# Side-chain changes in a minibinder against a Dietzia acyl-CoA dehydrogenase

One lysine on the target, an acyl-CoA dehydrogenase from Dietzia, offers a binder both a charged tip and a hydrocarbon stem. It stands beside a mostly helical surface of valines, leucines and acidic residues.

Target sequence: MRSRILIALAAEQVGLARRCLEMAVEYAGTRQQFGRTIGSFQGIKHKLVDLLVAIELAEATVLDASGGAEQGSDGPSAAEVADLAAASRVLASRAAMTAAEEAIQVHGGIGFAWEHPLHHYFRRAKADQLLFGDEYAYVQAIGESLTAR

Starting minibinder, 69 residues: DEERRLEWRERMRELVAEVKDYALEKFDELLEKLDPSDSDDDAKEAFREFVREVARAFREGWRELRRER

A model of the two together, with the target as the first chain:
């Protein structure tokens, strides 16, 4: 039951991250500053691409965790599914927060950004990151140990 | 065992690096290809397809990596 909740929340976080990334990539590819598109600046391009790969890794982990629950005896054990669920939450939480932050940063224009939906995405990402507080923090530490290499 | 885990982790890093390089190249190609006269909707759709292309590339590599588990 707890793994299913974590997997479902991680899936929602991946969706949130992807929406933020799409807005950021579209804006960076079309908006110009200093005579060139924002996306042509090395720092912005690399951040967006790193984020895209991070989102895909998070989604792959969510899908593996979900599929494991369906595969019966040939799939991963219940303990392995729990580890995948925890890892998916760490990866999805990081991706959603980073995507919301980078999308806001790429859009710039503080005064005009107040009407843009991005701050709603940022608040949602923050709330999702904190959901299941004590256990989330423990899960995050385990996930970092698994991915630290 | 620990030796297999290290190999798995190295392969995962290789997949991430390969997809990142692919994405950087495709992003640059898309920026060069877009005409300033293209509609905003056309440009947005092109970037959505870019995101989908990178996602497909990662997912295919991930599937292959998973089969080796």
């Amino acid at each position: 039951m707890r793994s299913r909740i974590l997997i479902a929340l991680a899936a929602e976080q991946v969706g949130l991250a992807r929406r933020c990334l799409e807005m950021a990539v579209e804006y960076a590819g079309t908006r110009q500053q200093f005579g060139r598109t924002i996306g042509s600046f090395q720092g912005i391009k690399h951040k967006l691409v790193d984020l895209l790969v991070a989102i895909e890794l998070a989604e792959a982990t969510v899908l593996d965790a979900s599929g494991g629950a369906e595969q019966g005896s040939d799939g991963p054990s219940a303990a392995e599914v729990a580890d995948l669920a925890a890892a998916s939450r760490v990866l999805a939480s990081r991706a959603a927060m980073t995507a919301a932050e980078e999308a806001i940063q790429v859009h710039g224009g503080i005064g005009f950004a107040w009407e843009h939906p991005l701050h709603h995405y940022f608040r949602r990402a923050k709330a999702d990151q904190l959901l299941f507080g004590d256990e989330y923090a423990y899960v995050q530490a385990i996930g970092e140990s698994l991915t630290a290499r | 065992d620990e030796e297999r885990r290290l190999e798995w982790r190295e392969r995962m890093r290789e997949l991430v690096a390969e997809v990142k390089d692919y994405a950087l190249e495709k992003f640059d190609e898309l920026l060069e290809k877009l005409d300033p006269s293209d509609s905003d909707d056309d440009a947005k759709e092109a970037f959505r397809e870019f995101v989908r292309e990178v996602a497909r590339a990662f997912r295919e590599g991930w599937r292959e990596l998973r089969r080796e588990r």

All structures and outcomes here are computed rather than measured, with each design judged at its predicted interface.

The binder's first helix lays L24 and F27 against that lysine, target K45, while its second runs from target V25 past L52 to D64. Each candidate is built on the template, the best design so far, and compared with it. The starting design is the first template.

## F47→K/V54→F

The candidate with F47→K/V54→F, both in helix 2, scores far below the template. Binder F47 originally rests on target V25, E26 and G29, and binder V54 on target L52, but the candidate cannot be placed reliably. Either the new charge or the added bulk could be responsible.

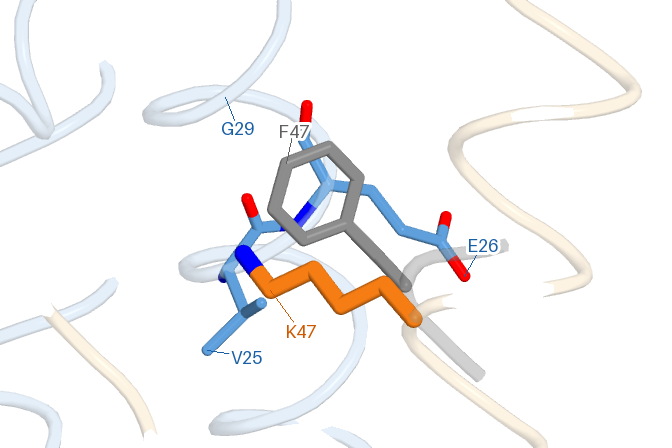
F47→K overlaid on the template's pose, with the old side chain gray, the new one orange and target V25, E26 and G29 blue. Only one of the repeated predictions is pictured each time, with dashes for its possible hydrogen bonds; some don't hold up in repeat predictions, and the text doesn't count them.

## V54→F/F58→H

Combining V54→F/F58→H in helix 2 is predicted to be very harmful. Binder F58 covers target V53, E56 and L57 in the template, and histidine is smaller and more polar. No dependable pose emerges. Phenylalanine at 54 is common to both candidates so far, suggesting crowding at target L52, though it is never tested alone.

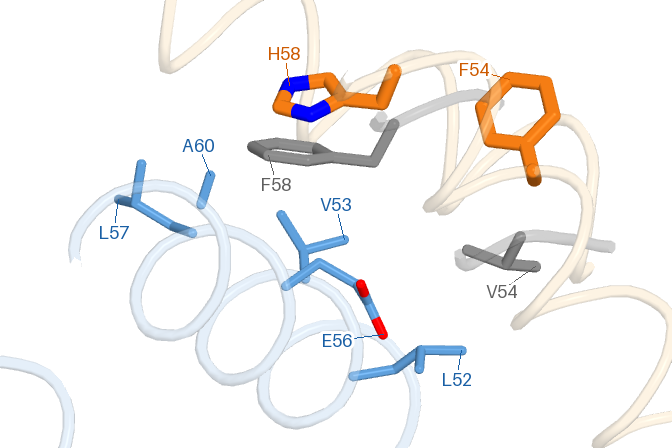
V54→F/F58→H overlaid on the template's pose, near target L52, V53, E56 and L57.

## A23→H/L24→F

With A23→H/L24→F in helix 1, the modelled interface deteriorates sharply. Both original residues touch target V49, and the leucine also meets target K45 and H46. Histidine may not fit where alanine sits, but the candidate's placement is too uncertain to show this.

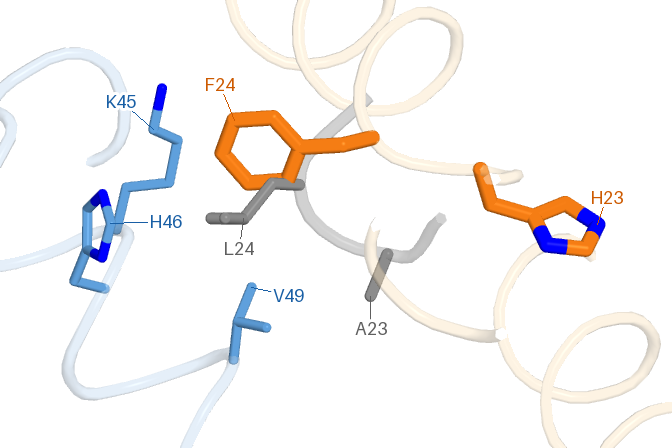
A23→H/L24→F overlaid on the template's pose, beside target K45, H46 and V49.

## R9→Q/F27→D

The calculation strongly disfavors R9→Q/F27→D, also in helix 1. Binder R9 has no consistent partner, whereas F27 lies against target G39 and K45. Replacing that ring with a short, charged group probably removes useful packing, although no trustworthy pose confirms it.

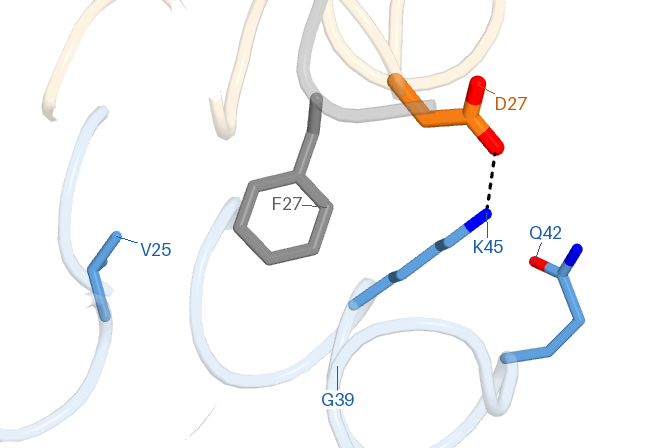
F27→D with target V25, G39, Q42 and K45.

## V16→M/W62→K

V16→M/W62→K, one change in each helix, ranks far lower. In the template, binder V16 meets target V53, while binder W62 covers target L57 and A60 and hydrogen-bonds to D64. The candidate's position is unresolved. Losing the broad ring is a plausible cause, but the longer methionine may contribute.

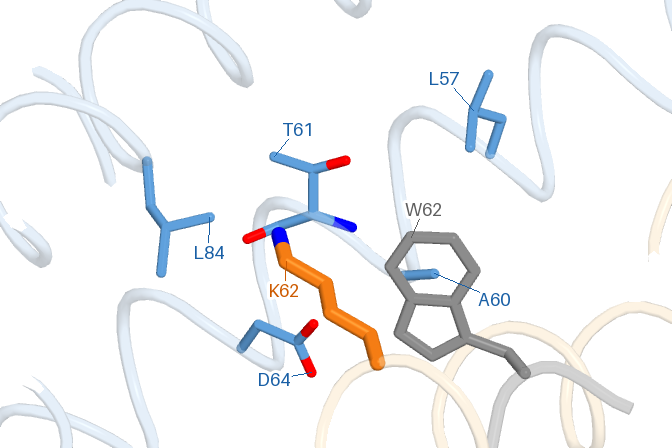
W62→K overlaid on the template's pose, near target L57, A60 and D64.

## D35→E/V51→I

The modelled interface improves with D35→E/V51→I, in the connecting loop and helix 2 respectively. Binder V51 only grazes target R18 and L52, whereas isoleucine settles against target E22 and V25. Binder R9 also gains contact with target L146. Neither residue at 35 engages the target steadily, so isoleucine's extra carbon is the likelier explanation. This candidate becomes the template.

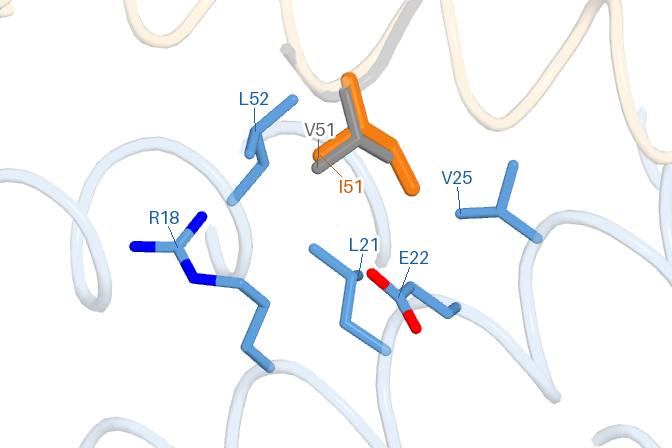
V51→I among target R18, L21, E22, V25 and L52.

## E2→L/F47→S

E2→L/F47→S, in helices 1 and 2, scores above the new template. Position 2 has no lasting contact before or after. Serine at 47 keeps target V25 and exchanges G29 for E26. The binder shifts, bringing its F27 onto target V25 and L48 and its L31 onto target G39. In return, binder R9 leaves target L146, D28 stops packing against target K45, and R48 loses its salt bridge to target E26.

A smaller residue at 47 may let helix 1 seat more closely, though the two changes are not separated. Both are carried forward in the template.

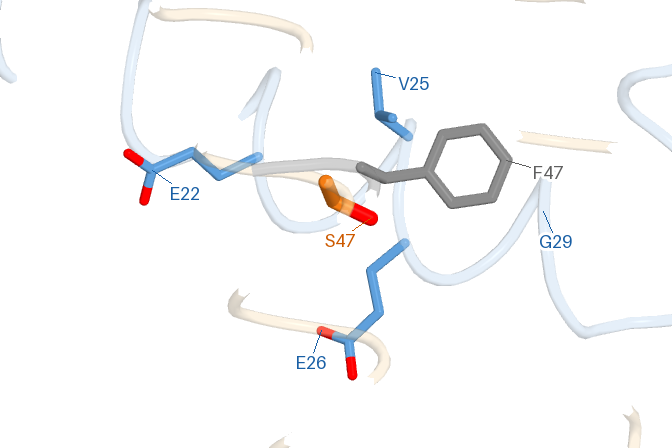
F47→S beside target E22, V25, E26 and G29.

## L24→F/A55→G

Changing both helices with L24→F/A55→G is predicted to be harmless, without gain, so the template stays. Phenylalanine retains target K45, H46 and V49, glycine nearly loses target E56, and binder K20 adds packing against target D50 and V53. Tolerance of F24 here points to H23 as the earlier difficulty, although the template has since changed.

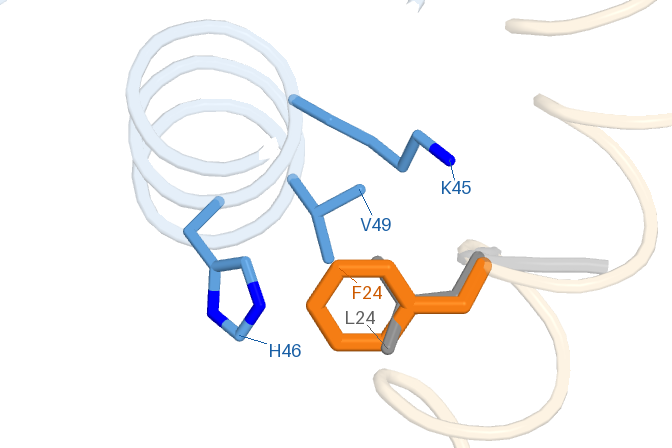
L24→F with target K45, H46 and V49.

## F27→W/D40→N

The candidate carrying F27→W/D40→N, in helices 1 and 2, ranks about level and is not adopted. Tryptophan keeps the phenylalanine's partners, adds target A28 and V49, and hydrogen-bonds to the backbone of target G39. Binder position 40 merely brushes target E26 either way. The contacts do not explain why no gain follows.

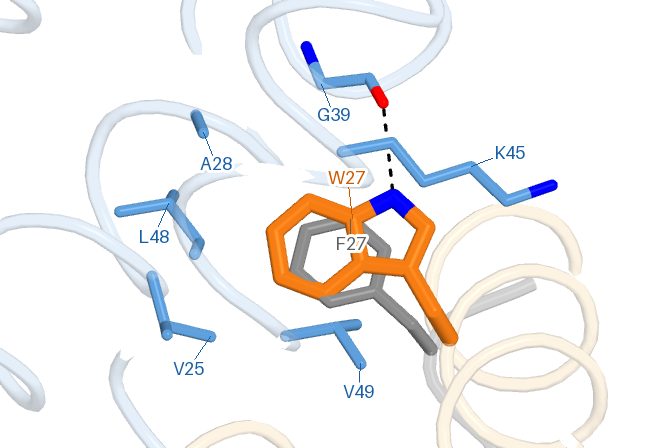
F27→W among target V25, A28, G39, K45, L48 and V49.

## R59→K/W62→Y

In helix 2, R59→K/W62→Y scores about the same as the template, which is retained. Lysine preserves the arginine's salt bridges to target E56 and E59. Tyrosine gives up target L57 but lies against A60 and D64, still hydrogen-bonding to the latter. A positive charge and an aromatic hydrogen-bond donor appear sufficient at these positions.

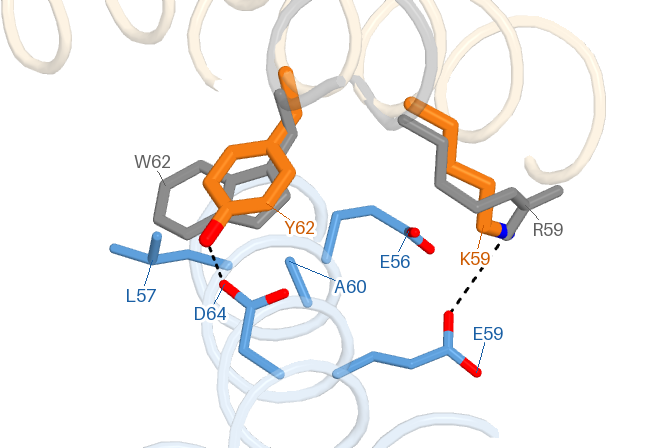
R59→K/W62→Y with target E56, L57, E59, A60 and D64.

## L24→Y/F27→W

The calculation neither favors nor disfavors L24→Y/F27→W in helix 1. Tyrosine, like leucine, meets target K45, H46 and V49, and tryptophan again reaches target A28 and the G39 backbone. This region seems to accept larger rings without rewarding them, and neither is kept.

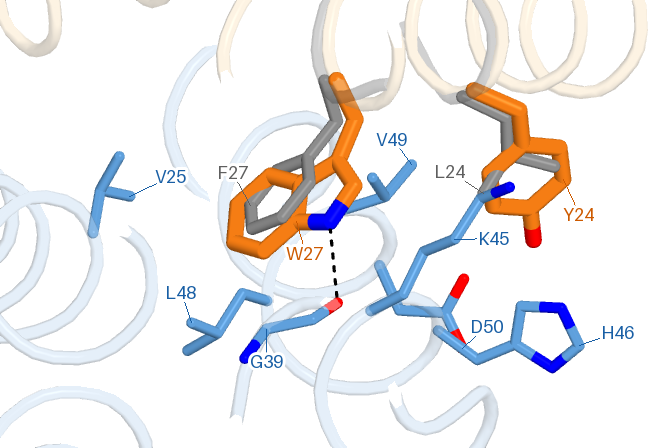
L24→Y/F27→W near target V25, G39, K45, H46 and V49.

## L31→Y/A55→Y

Placing a tyrosine in each helix, L31→Y/A55→Y, makes the modelled interface deteriorate greatly. Binder Y31 keeps target G39 but leaves S40 for A28 and G29, hydrogen-bonding to the backbone of target V25. Binder Y55 stays on target E56. The pose moves, separating binder K20, F27 and R48 from their packing partners, target V49, V25 and E22 respectively. One or both rings may be pushing the helices out of place.

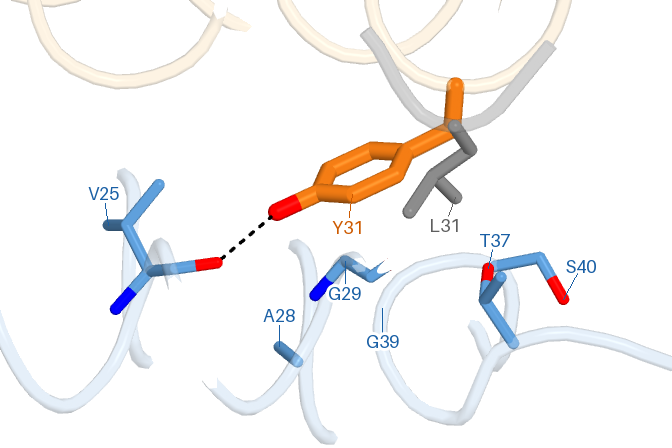
L31→Y among target V25, A28, G29, G39 and S40.

## F27→W/L31→I

F27→W/L31→I, a turn apart in helix 1, is predicted to be neutral and is set aside. Isoleucine keeps target G39 and S40 and adds T37, while tryptophan repeats its backbone hydrogen bond. These gains may be offset by packing lost at binder K20, R48 and F50.

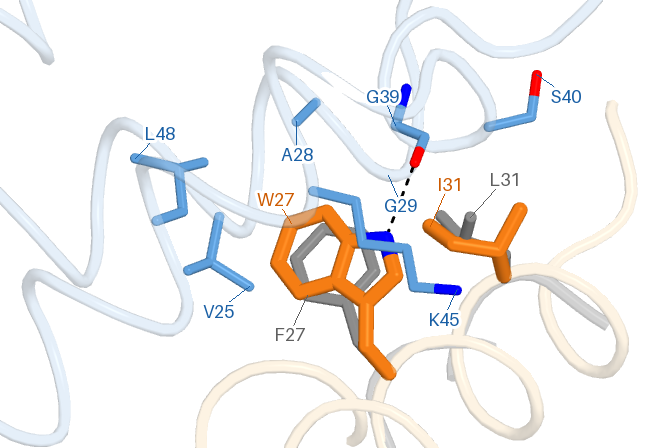
F27→W/L31→I with target V25, A28, G39, S40 and K45.

## V16→I/L34→T

With V16→I/L34→T, in helix 1 and the loop, the ranking hardly moves and the template stands. Isoleucine meets target V53 as valine does. Threonine only skims target G29 and T30, where leucine rests on G29, suggesting that this loop contact contributes little.

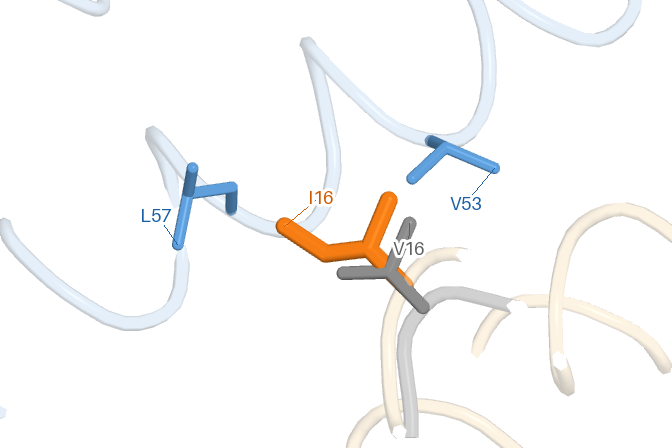
V16→I beside target V53 and L57.

## F27→I/L34→E

F27→I/L34→E, again in helix 1 and the loop, scores far below the template. The binder shifts, and isoleucine lies on target L48, V49 and L52, abandoning V25, G39 and K45. Glutamate finds no stable partner, and binder R48 loses its salt bridge to target E22. Isoleucine may lack the ring's reach, although a new negative charge near an acidic surface could also matter.

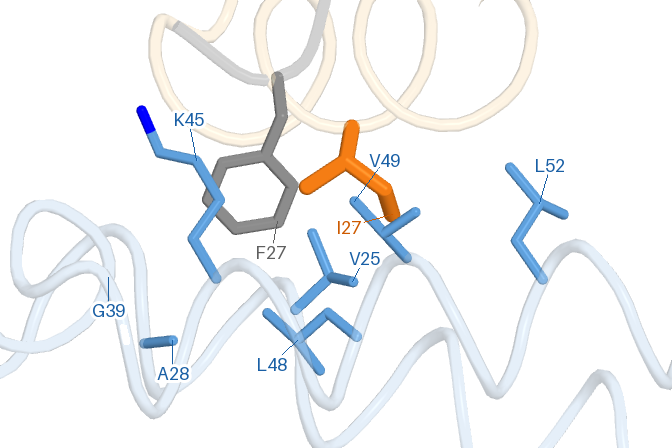
F27→I among target V25, G39, K45, L48, V49 and L52.

## R9→Q/F27→K

The helix 1 pair R9→Q/F27→K is heavily disfavored by the calculation. Binder R9 has no steady contact in the template, while F27 spans target V25, G39, K45 and L48. No reliable pose results, but lysine would remove the ring and could bring like charges together at target K45.

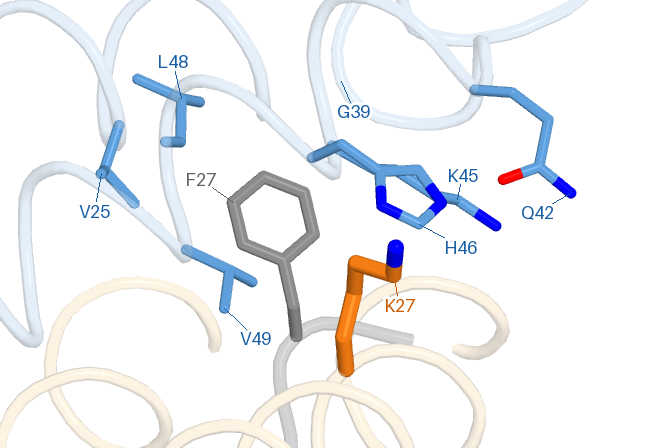
F27→K with target V25, G39, K45 and L48.

## The final design and what the target favors

The best design carries E2→L/D35→E/F47→S/V51→I. It ranks far higher than the start, and its interface is predicted with confidence.

Final sequence: DLERRLEWRERMRELVAEVKDYALEKFDELLEKLEPSDSDDDAKEASREFIREVARAFREGWRELRRER

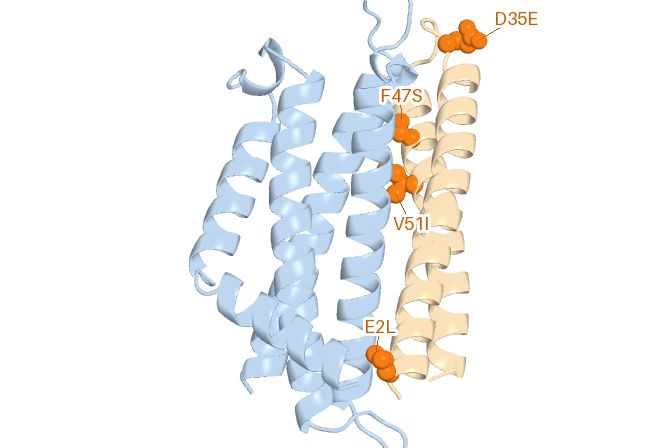
The final complex, with the target pale blue, the binder pale orange and the side chains that differ from the start as orange spheres.

The predictions favor an aromatic residue at binder position 27, reaching target V25, G39, K45 and L48. Phenylalanine and tryptophan both serve, whereas every candidate with aspartate, lysine or isoleucine there ranks far lower. Nearby, position 24 accepts leucine or an aromatic ring, 31 leucine or isoleucine, and 16 valine or isoleucine.

On helix 2, the favored design combines a small serine at 47 with isoleucine at 51, which finally rests on target L21 and E22. Binder F50, V54 and F58 cover the nonpolar strip of target L52, V53 and L57, and position 62 suits tryptophan or tyrosine, hydrogen-bonded to target D64. Complementary charges surround this core: binder K20, D28, R48 and R66 pair with target D50, K45, E22 and D64 respectively, and arginine or lysine at 59 meets target E56 and E59.

The calculation disfavors candidates with bulky rings at binder positions 23 or 54, tyrosines at both 31 and 55, histidine at 58 or lysine at 62. Because every change comes paired with another, these preferences remain inferences. Together they favor keeping the rings at 27, 58 and 62 and leaving closely fitted positions compact, since extra contacts alone do not ensure a better predicted interface.